Editing a minibinder against an actinomycete MarR-type protein

The surface this binder covers is mostly helical, a mix of leucine, valine and phenylalanine side chains with arginines and other polar groups. It belongs to an HTH marR-type domain-containing protein from Actinomycetes. The binder has 66 residues and three helices.

Target sequence: MAPLYASDIGLDSRFMADSESNAAEVAELAEGLHRALSKLFAMLRRGDPSGAAAGDLTLAQLSILVTLLDQGPIRMTDLAAHERVRTPTTTVAIRRLEKVGLVKRSRDPSDLRAVLVDITPRGRAVHGESLANRRAALAAMLSQLPESDLDTLMKALAPLERLASGDPTSGPAGVPPARKEA

Starting binder sequence: MKSELDRLYEDFLERVEKAPKPISLGDYAAARYGYEFIKKNGETPAALFLFSAFLQSILDYLNEEQ

This is the structural model for those sequences.
């Protein structure tokens, strides 16, 4: 049963729909997709027990941990400079992180006056376990869907990847393909 | 001069600091790596859209009352 209104003007709507109904559909899809992704990410987060493993850390302490994941081991003074804070402030944060087992201090073997700071294996594991837990939670959630929904989601993977990469079919947003020079 | 990405990320960090729940290391790292990746590889509308959905999901969780 087609709606009487839509079917009666369907030919006229089809000829004119190319300019305006597409824009309305895109806007509705964008709002719905943004909301759905936000909710999905939140659900995965609730199912991740590793999220609480590190205790209550401040943003400053979390910033230090991520810097150490990337650049550790690093000298205390260089870490403080990277975080744009004074060294005593960094020392206080490091003491807290050591207490919870996420960071360790040592002497620089090339300069025994310098203190090196690095993330511990436990700190690396806390970071790495979160991704695995969320993937497992997502798989469990997907396994509860009807096969028709799984089929639909499989078909959506390609367009989602195109969105994430800035797919050439829609063209770069005024930027040449050789952007690595910029 | 602040890009749309910088404004989005700074607003996120401000809201994280004011939230009643603490952010996990995993979520903080993902947000920071996402910011750095987009900043390095280009602030496309699609990247900002997906990143904002991810950041909003963190804020929603941190503001839940349980």
């Amino acid at each position: 049963m087609a709606p009487l209104y839509a079917s009666d003007i369907g030919l006229d709507s089809r000829f004119m729909a190319d300019s305006e109904s597409n824009a309305a559909e895109v806007a509705e899809l964008a709002e719905g997709l943004h909301r759905a992704l936000s909710k999905l990410f939140a659900m995965l987060r609730r199912g991740d027990p590793s999220g609480a493993a590190a205790g209550d850390l401040t943003l400053a302490q979390l910033s230090i941990l991520v810097t150490l994941l990337d650049q550790g081991p690093i000298r205390m003074t260089d870490l403080a400079a990277h975080e744009r804070v004074r060294t005593p402030t960094t020392t206080v944060a490091i003491r807290r992180l050591e207490k919870v087992g996420l960071v360790k201090r040592s002497r620089d073997p090339s300069d025994l006056r310098a203190v090196l700071v690095d993330i511990t294996p436990r700190g690396r594991a806390v970071h790495g376990e979160s991704l695995a837990n969320r993937r497992a939670a997502l798989a469990a959630m997907l396994s509860q869907l009807p096969e028709s929904d799984l089929d639909t989601l499989m078909k959506a993977l390609a367009p989602l990847e195109r969105l994430a990469s800035g797919d050439p079919t829609s063209g770069p947003a005024g930027v040449p393909p050789a952007r690595k020079e910029a | 001069m602040k890009s749309e990405l910088d404004r989005l990320y700074e607003d996120f960090l401000e809201r994280v600091e004011k939230a009643p729940k603490p952010i996990s290391l995993g979520d903080y790292a993902a947000a920071r790596y996402g910011y750095e990746f987009i900043k390095k590889n280009g602030e496309t509308p699609a990247a900002l859209f997906l990143f904002s959905a991810f950041l909003q999901s963190i804020l929603d969780y941190l503001n839940e009352e349980q």

Every structure and outcome here is a computed prediction, and none comes from an assay. Each mutant is made by editing the incumbent, meaning the best binder so far, and is then compared with it.

1. In binder helix 3, Phe49 rests against target Ala30 and His34, while Ala53 touches His34 and hydrogen-bonds through its backbone to target His34 and Ser38. Is binding lost with F49W and A53V? No, it is predicted to improve, and this mutant becomes the incumbent. The binder shifts, setting Trp49 against target Leu33, His34 and Leu37, and Val53 against His34 and Phe41. Fuller hydrophobic packing may outweigh the hydrogen bonds lost at binder positions 52 and 53, though neither edit can be credited alone.

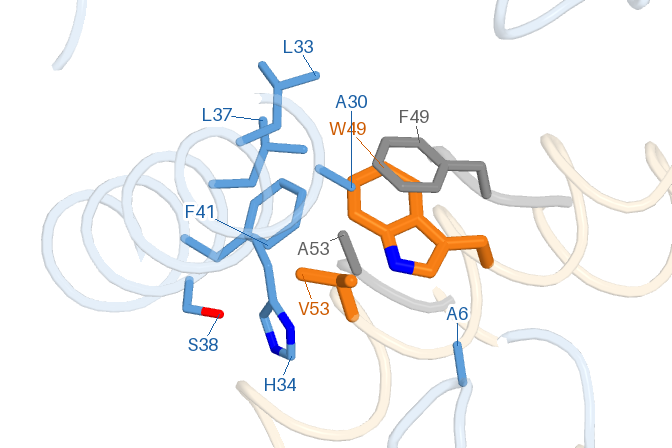
F49W and A53V are shown near target Leu33, His34, Leu37 and Phe41, with old side chains gray, new ones orange and target residues blue. Throughout, dashed lines are the polar contacts of just the one model drawn; some don't hold up in repeat predictions, and the text doesn't count them.

2. Ala29 in binder helix 2 only grazes target Val66 and His127. If we make A29S, do we lose affinity? No, predicted affinity is about the same, so the incumbent stays. Ser29 hydrogen-bonds to target His127, and a few contacts change elsewhere. The new bond may do little more than repay the cost of taking a hydroxyl out of water.

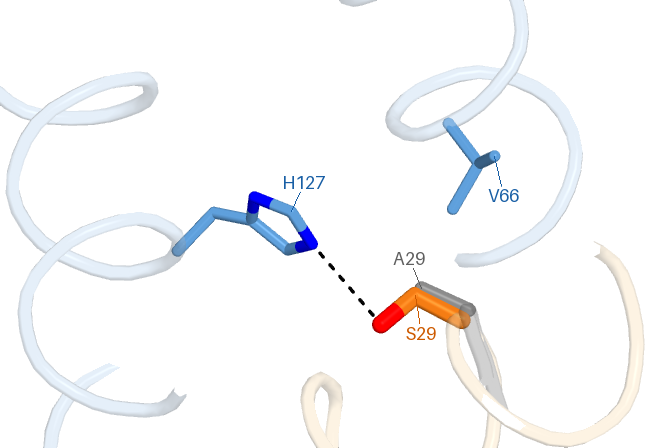
A29S is shown with target Val66 and His127.

3. Glu17 in binder helix 1 lies against target Leu59, and Ile58 in helix 3 just reaches target Arg45. Would you keep the mutant with E17V and I58D, or drop it? Drop it; modelled binding suffers. Val17 still meets Leu59, and Asp58 forms a salt bridge with Arg45, but binder Val16 and Pro22 lose target contacts. Both new residues suit helices less well than those they replace, so either edit could be responsible.

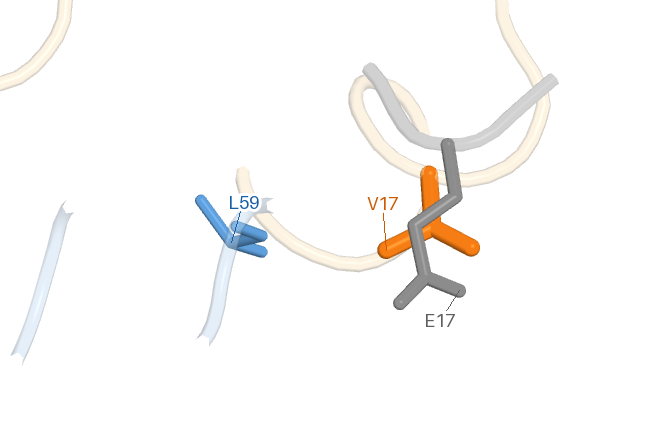
E17V is shown beside target Leu59.

4. Pro45 and Ser52 in binder helix 3 have no lasting contact with the target. True or false: with P45A and S52T, the binder no longer binds as well as the incumbent? False; it is predicted to bind about as well, and the incumbent stays. Neither new side chain engages the target consistently, which probably explains why so little changes.

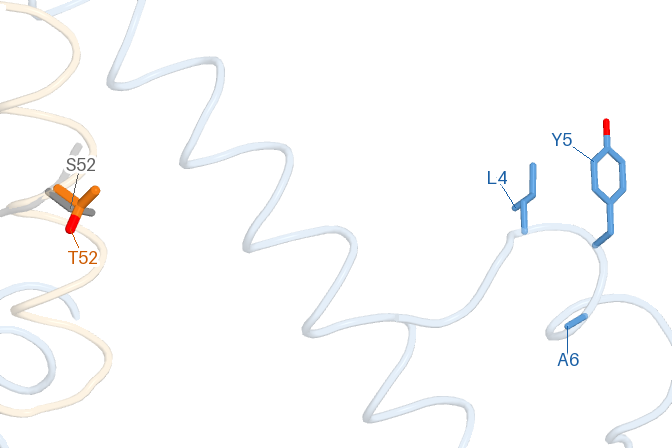
S52T is shown near target Leu4, Tyr5 and Ala6.

5. In binder helix 2, Leu25 nestles among target Leu62, Leu65, Val126 and His127, while Lys40 brushes target Glu181. What's the verdict on L25N with K40R? Strongly unfavorable, with far weaker predicted binding. Asn25 hydrogen-bonds to the Val126 backbone but loses Leu65, and Arg40 finds no regular partner. Placing a polar amide in a largely hydrophobic pocket is the likely cost, although the edits are not tested separately.

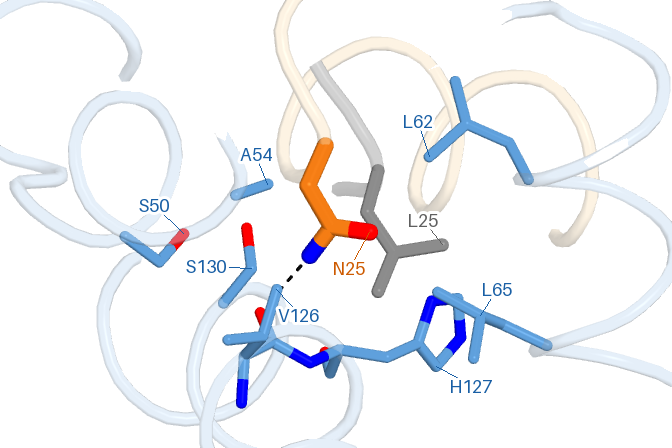
L25N is shown among target Ala54, Leu62, Leu65, Val126 and His127.

6. Could you check whether K40W, replacing the binder lysine that skims target Glu181, gives the target a stronger partner than the incumbent? It gives an equivalent one in the prediction, and the edit is left behind. Trp40 makes no sustained contact, though binder Phe37 now meets target Ala164 and Ser165. A large ring presumably adds little without a surface to cover.

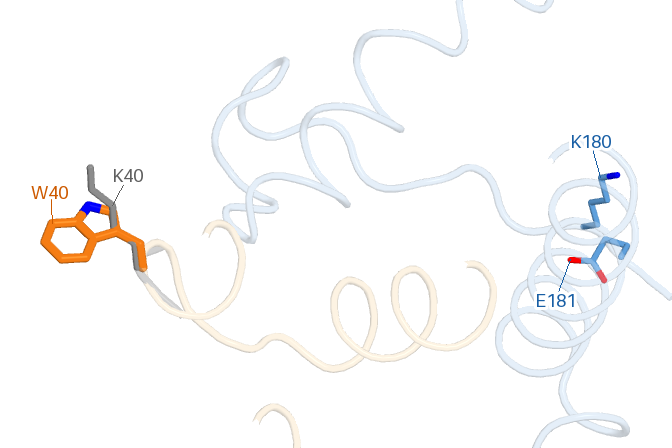
K40W is shown with target Lys180 and Glu181.

7. Asp27 in binder helix 2 lies against target Arg45 and forms salt bridges with it and with target Arg134. Is binding lost with D27N? Yes, computed binding declines. Asn27 holds only a hydrogen bond to Arg134, and binder Ser57 loses a hydrogen bond to Arg45. Because asparagine is nearly the same size as aspartate but neutral, the result suggests that negative charge matters between these arginines.

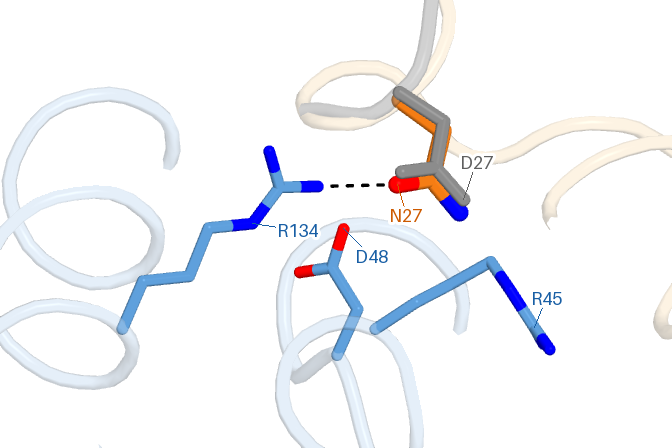
D27N is shown with target Arg45, Asp48 and Arg134.

8. Arg32 in binder helix 2 hydrogen-bonds to target Ser63 and Thr67 and leans on Val66. If we make R32K, do we lose affinity? Yes, predicted affinity falls. Lys32 keeps the Val66 contact without the hydrogen bonds, and the binder shifts on the target. The charge is unchanged, so arginine's reach and its broad, hydrogen-donating tip seem to be what help this incumbent.

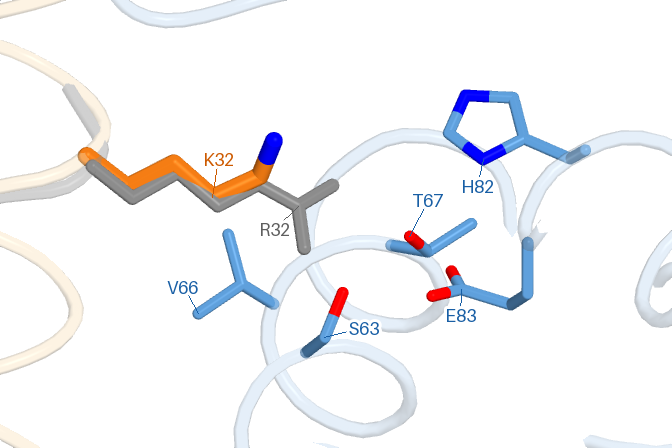
R32K is shown with target Ser63, Val66 and Thr67.

9. Leu13 in binder helix 1 sits against target Leu59. Would you keep the L13M mutant or drop it? Drop it; binding is expected to suffer. Met13 touches the same leucine, so the contacts do not explain the decline. Branched leucine may simply fit more firmly than flexible methionine.

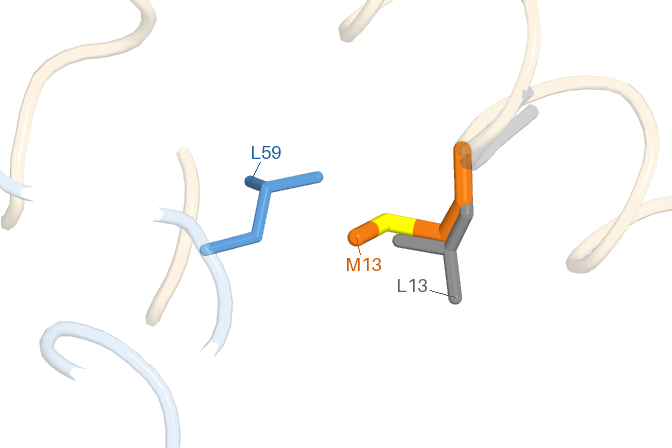
L13M is shown beside target Leu59.

10. Ala46, near the start of binder helix 3, contacts target Leu163. True or false: with A46G, the binder no longer binds as well as the incumbent? False; it is predicted to bind better and becomes the new incumbent. Gly46 hardly reaches Leu163, but binder Leu50 now settles against that residue. Removing the methyl group may allow a closer fit, although the same Leu50 contact appears with A29S and brings no overall gain there.

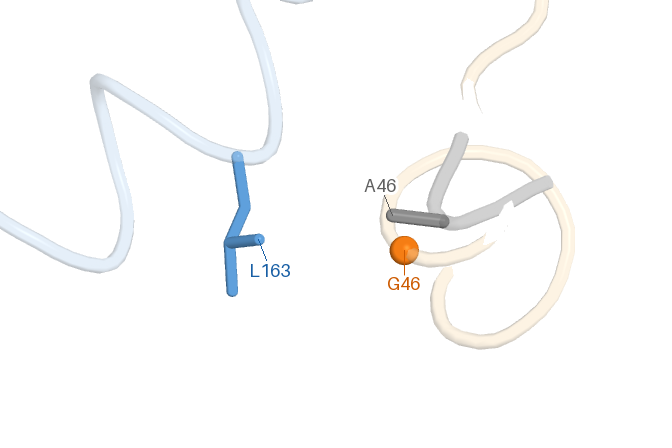
A46G is shown beside target Leu163.

11. Ser57 in binder helix 3 touches target Phe41 and hydrogen-bonds to target Arg45 through both backbone and side chain. What's the verdict on S57Q? Unfavorable, with weaker modelled binding. Gln57 adds contact with target Ser38 and retains Phe41 and a side-chain bond to Arg45, but the backbone bond disappears. A short side chain may be what lets the arginine approach the helix.

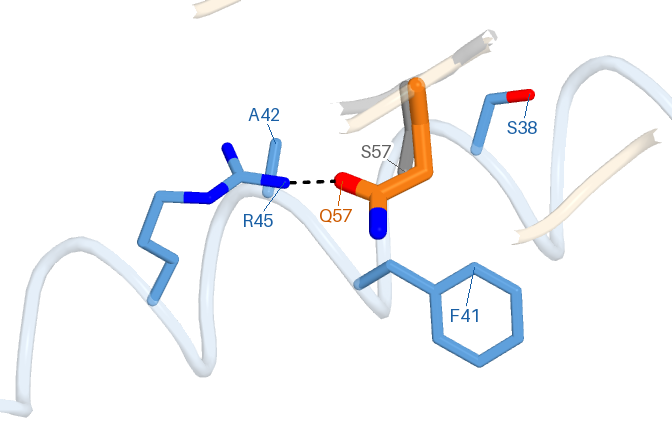
S57Q is shown with target Ser38, Phe41, Ala42 and Arg45.

12. Gly26 in binder helix 2 makes only glancing contact with target Ser130. Does G26F give the target a stronger partner than the incumbent? Yes, a stronger one by prediction, and this mutant takes over. Phe26 lies across target Ser130, Leu131 and Arg134. The ring probably covers surface that glycine leaves bare, and replacing glycine may also steady the helix.

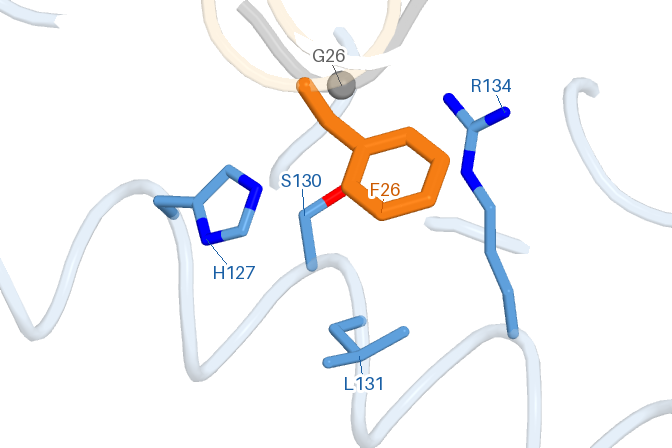
G26F is shown with target His127, Ser130, Leu131 and Arg134.

13. Binder Ile58 is still at the edge of contact with target Arg45. Is binding lost with I58Y? Yes, predicted binding declines. Tyr58 lies more fully against Arg45, while binder Asp11, Phe12 and Arg15 lose their packing with target Leu4. As in the mutant carrying I58D, closer engagement of Arg45 brings no net benefit, perhaps because isoleucine supports the binder's own fold.

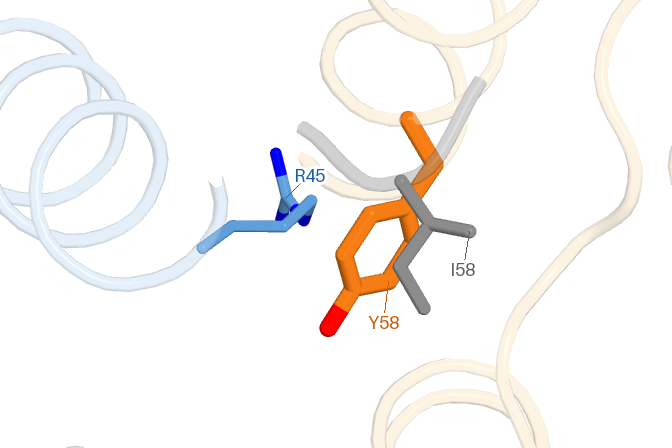
I58Y is shown beside target Arg45.

14. Binder Ser24, in the loop before helix 2, touches target Gly51, and Tyr28 within that helix spans target Leu59, Leu62, Ser63 and Val66. If we make S24L and Y28M, do we lose affinity? Yes, computed affinity falls. Leu24 adds contact with target Arg45, but Met28 keeps only Leu59 and Val66, and binder Tyr33 parts from target Val66 and Asp70. Losing the broad ring is a plausible cause, though S24L may contribute.

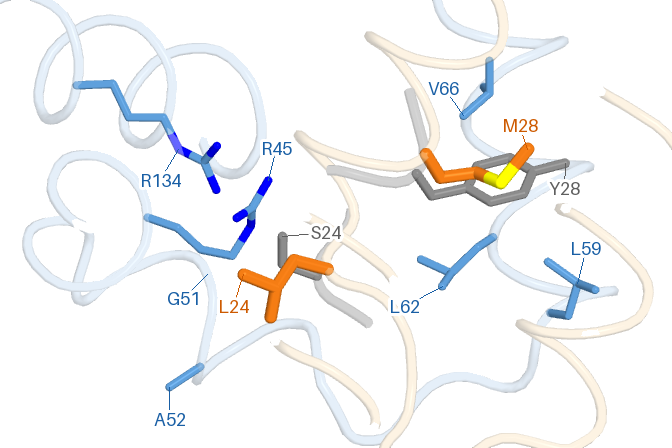
S24L and Y28M are shown with target Arg45, Gly51, Leu59, Leu62 and Val66.

15. Thr44, in the binder loop before helix 3, rests on target Gly166. Would you keep the T44I mutant or drop it? Either would do; predicted binding hardly moves, so the incumbent stays. Ile44 meets target Ser165 instead, the binder shifts, and helix 1 loses contacts with target Ala2 and Leu4. This suggests that those contacts are dispensable, so losing Leu4 may not explain the I58Y result.

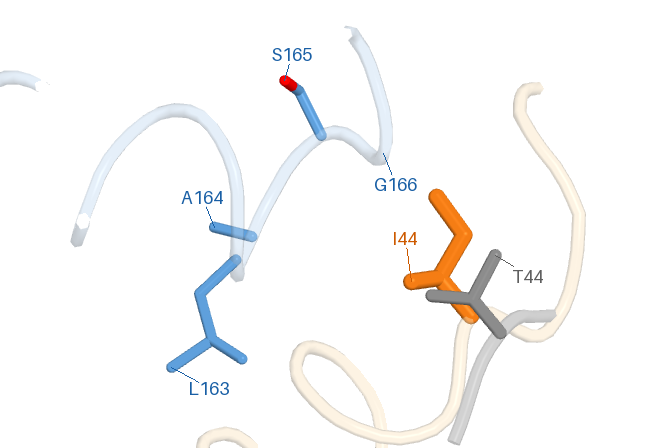
T44I is shown with target Leu163, Ala164, Ser165 and Gly166.

16. Binder Arg32 still bonds to target Ser63 and Thr67 and touches Val66, while Leu55 in helix 3 has no persistent target contact. True or false: with R32K and L55A, the binder no longer binds as well as the incumbent? False; modelled binding is about equal, and neither edit is adopted. Lys32 again gives up the hydrogen bonds, and Ala55 gains no partner, so the contacts leave the difference from mutant 8 unexplained. L55A may compensate, or the intervening A46G and G26F edits may make those bonds less important.

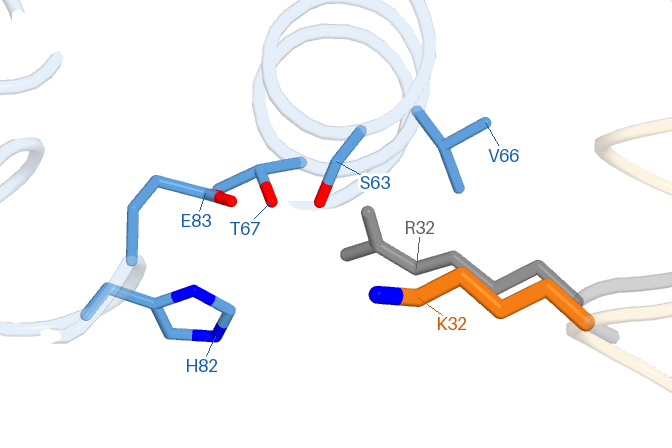
R32K is shown with target Ser63, Val66, Thr67, His82 and Glu83.

17. Pro22, in the binder loop after helix 1, lies against target Gly55. What's the verdict on P22T? Neutral; predicted binding is essentially unchanged, and the incumbent stays. Thr22 touches and hydrogen-bonds to target Asp56. The binder shifts, its Glu64 forms a salt bridge with target Arg46, and helix 1 loses contacts with target Ala2 and Leu4. The gains and losses may roughly cancel.

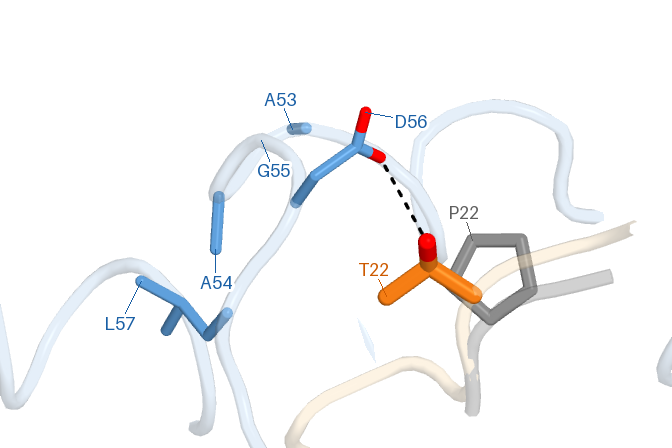
P22T is shown beside the target stretch from Ala53 to Leu57.

The best design overall is mutant 12, which carries G26F, A46G, F49W and A53V. It is predicted to bind far better than the starting design, and its interface is modelled with confidence.

Final binder sequence: MKSELDRLYEDFLERVEKAPKPISLFDYAAARYGYEFIKKNGETPGALWLFSVFLQSILDYLNEEQ

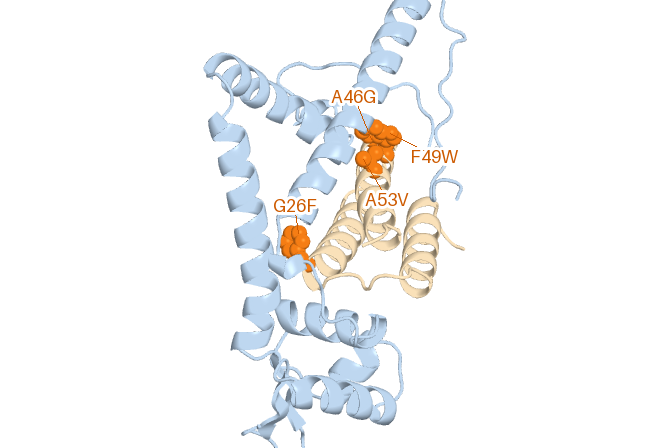
The final complex is shown with the target pale blue, the binder pale orange and side chains that differ from the start as orange spheres.

What does this target want from a binder? Along binder helix 2, the predictions favor a hydrophobic Leu25 in the pocket around target Leu62 and Val126, an aromatic Phe26 over target Leu131, and a negative Asp27 between target Arg45 and Arg134. The broad ring of binder Tyr28 also appears useful, though the evidence for it and for Leu25 comes from paired edits. Arginine is the safer choice at binder position 32, even if lysine is tolerated in one setting.

Along binder helix 3, they favor tiny Gly46 beside target Leu163, the hydrophobic pair Trp49 and Val53 against the target helix bearing His34 and Phe41, and a small, polar Ser57 next to target Arg45. Binder Ile58, and Leu13 in helix 1, are best left as they are.

The predictions argue against making binder position 25 polar, neutralizing position 27 or lengthening serine to glutamine at 57, and they show little return from the edits tried at 22, 29, 40, 44, 45 and 52. An added hydrogen bond or salt bridge is no guarantee of progress here: the predicted gains accompany better nonpolar fit, with the charge pairing at the target's arginines left intact.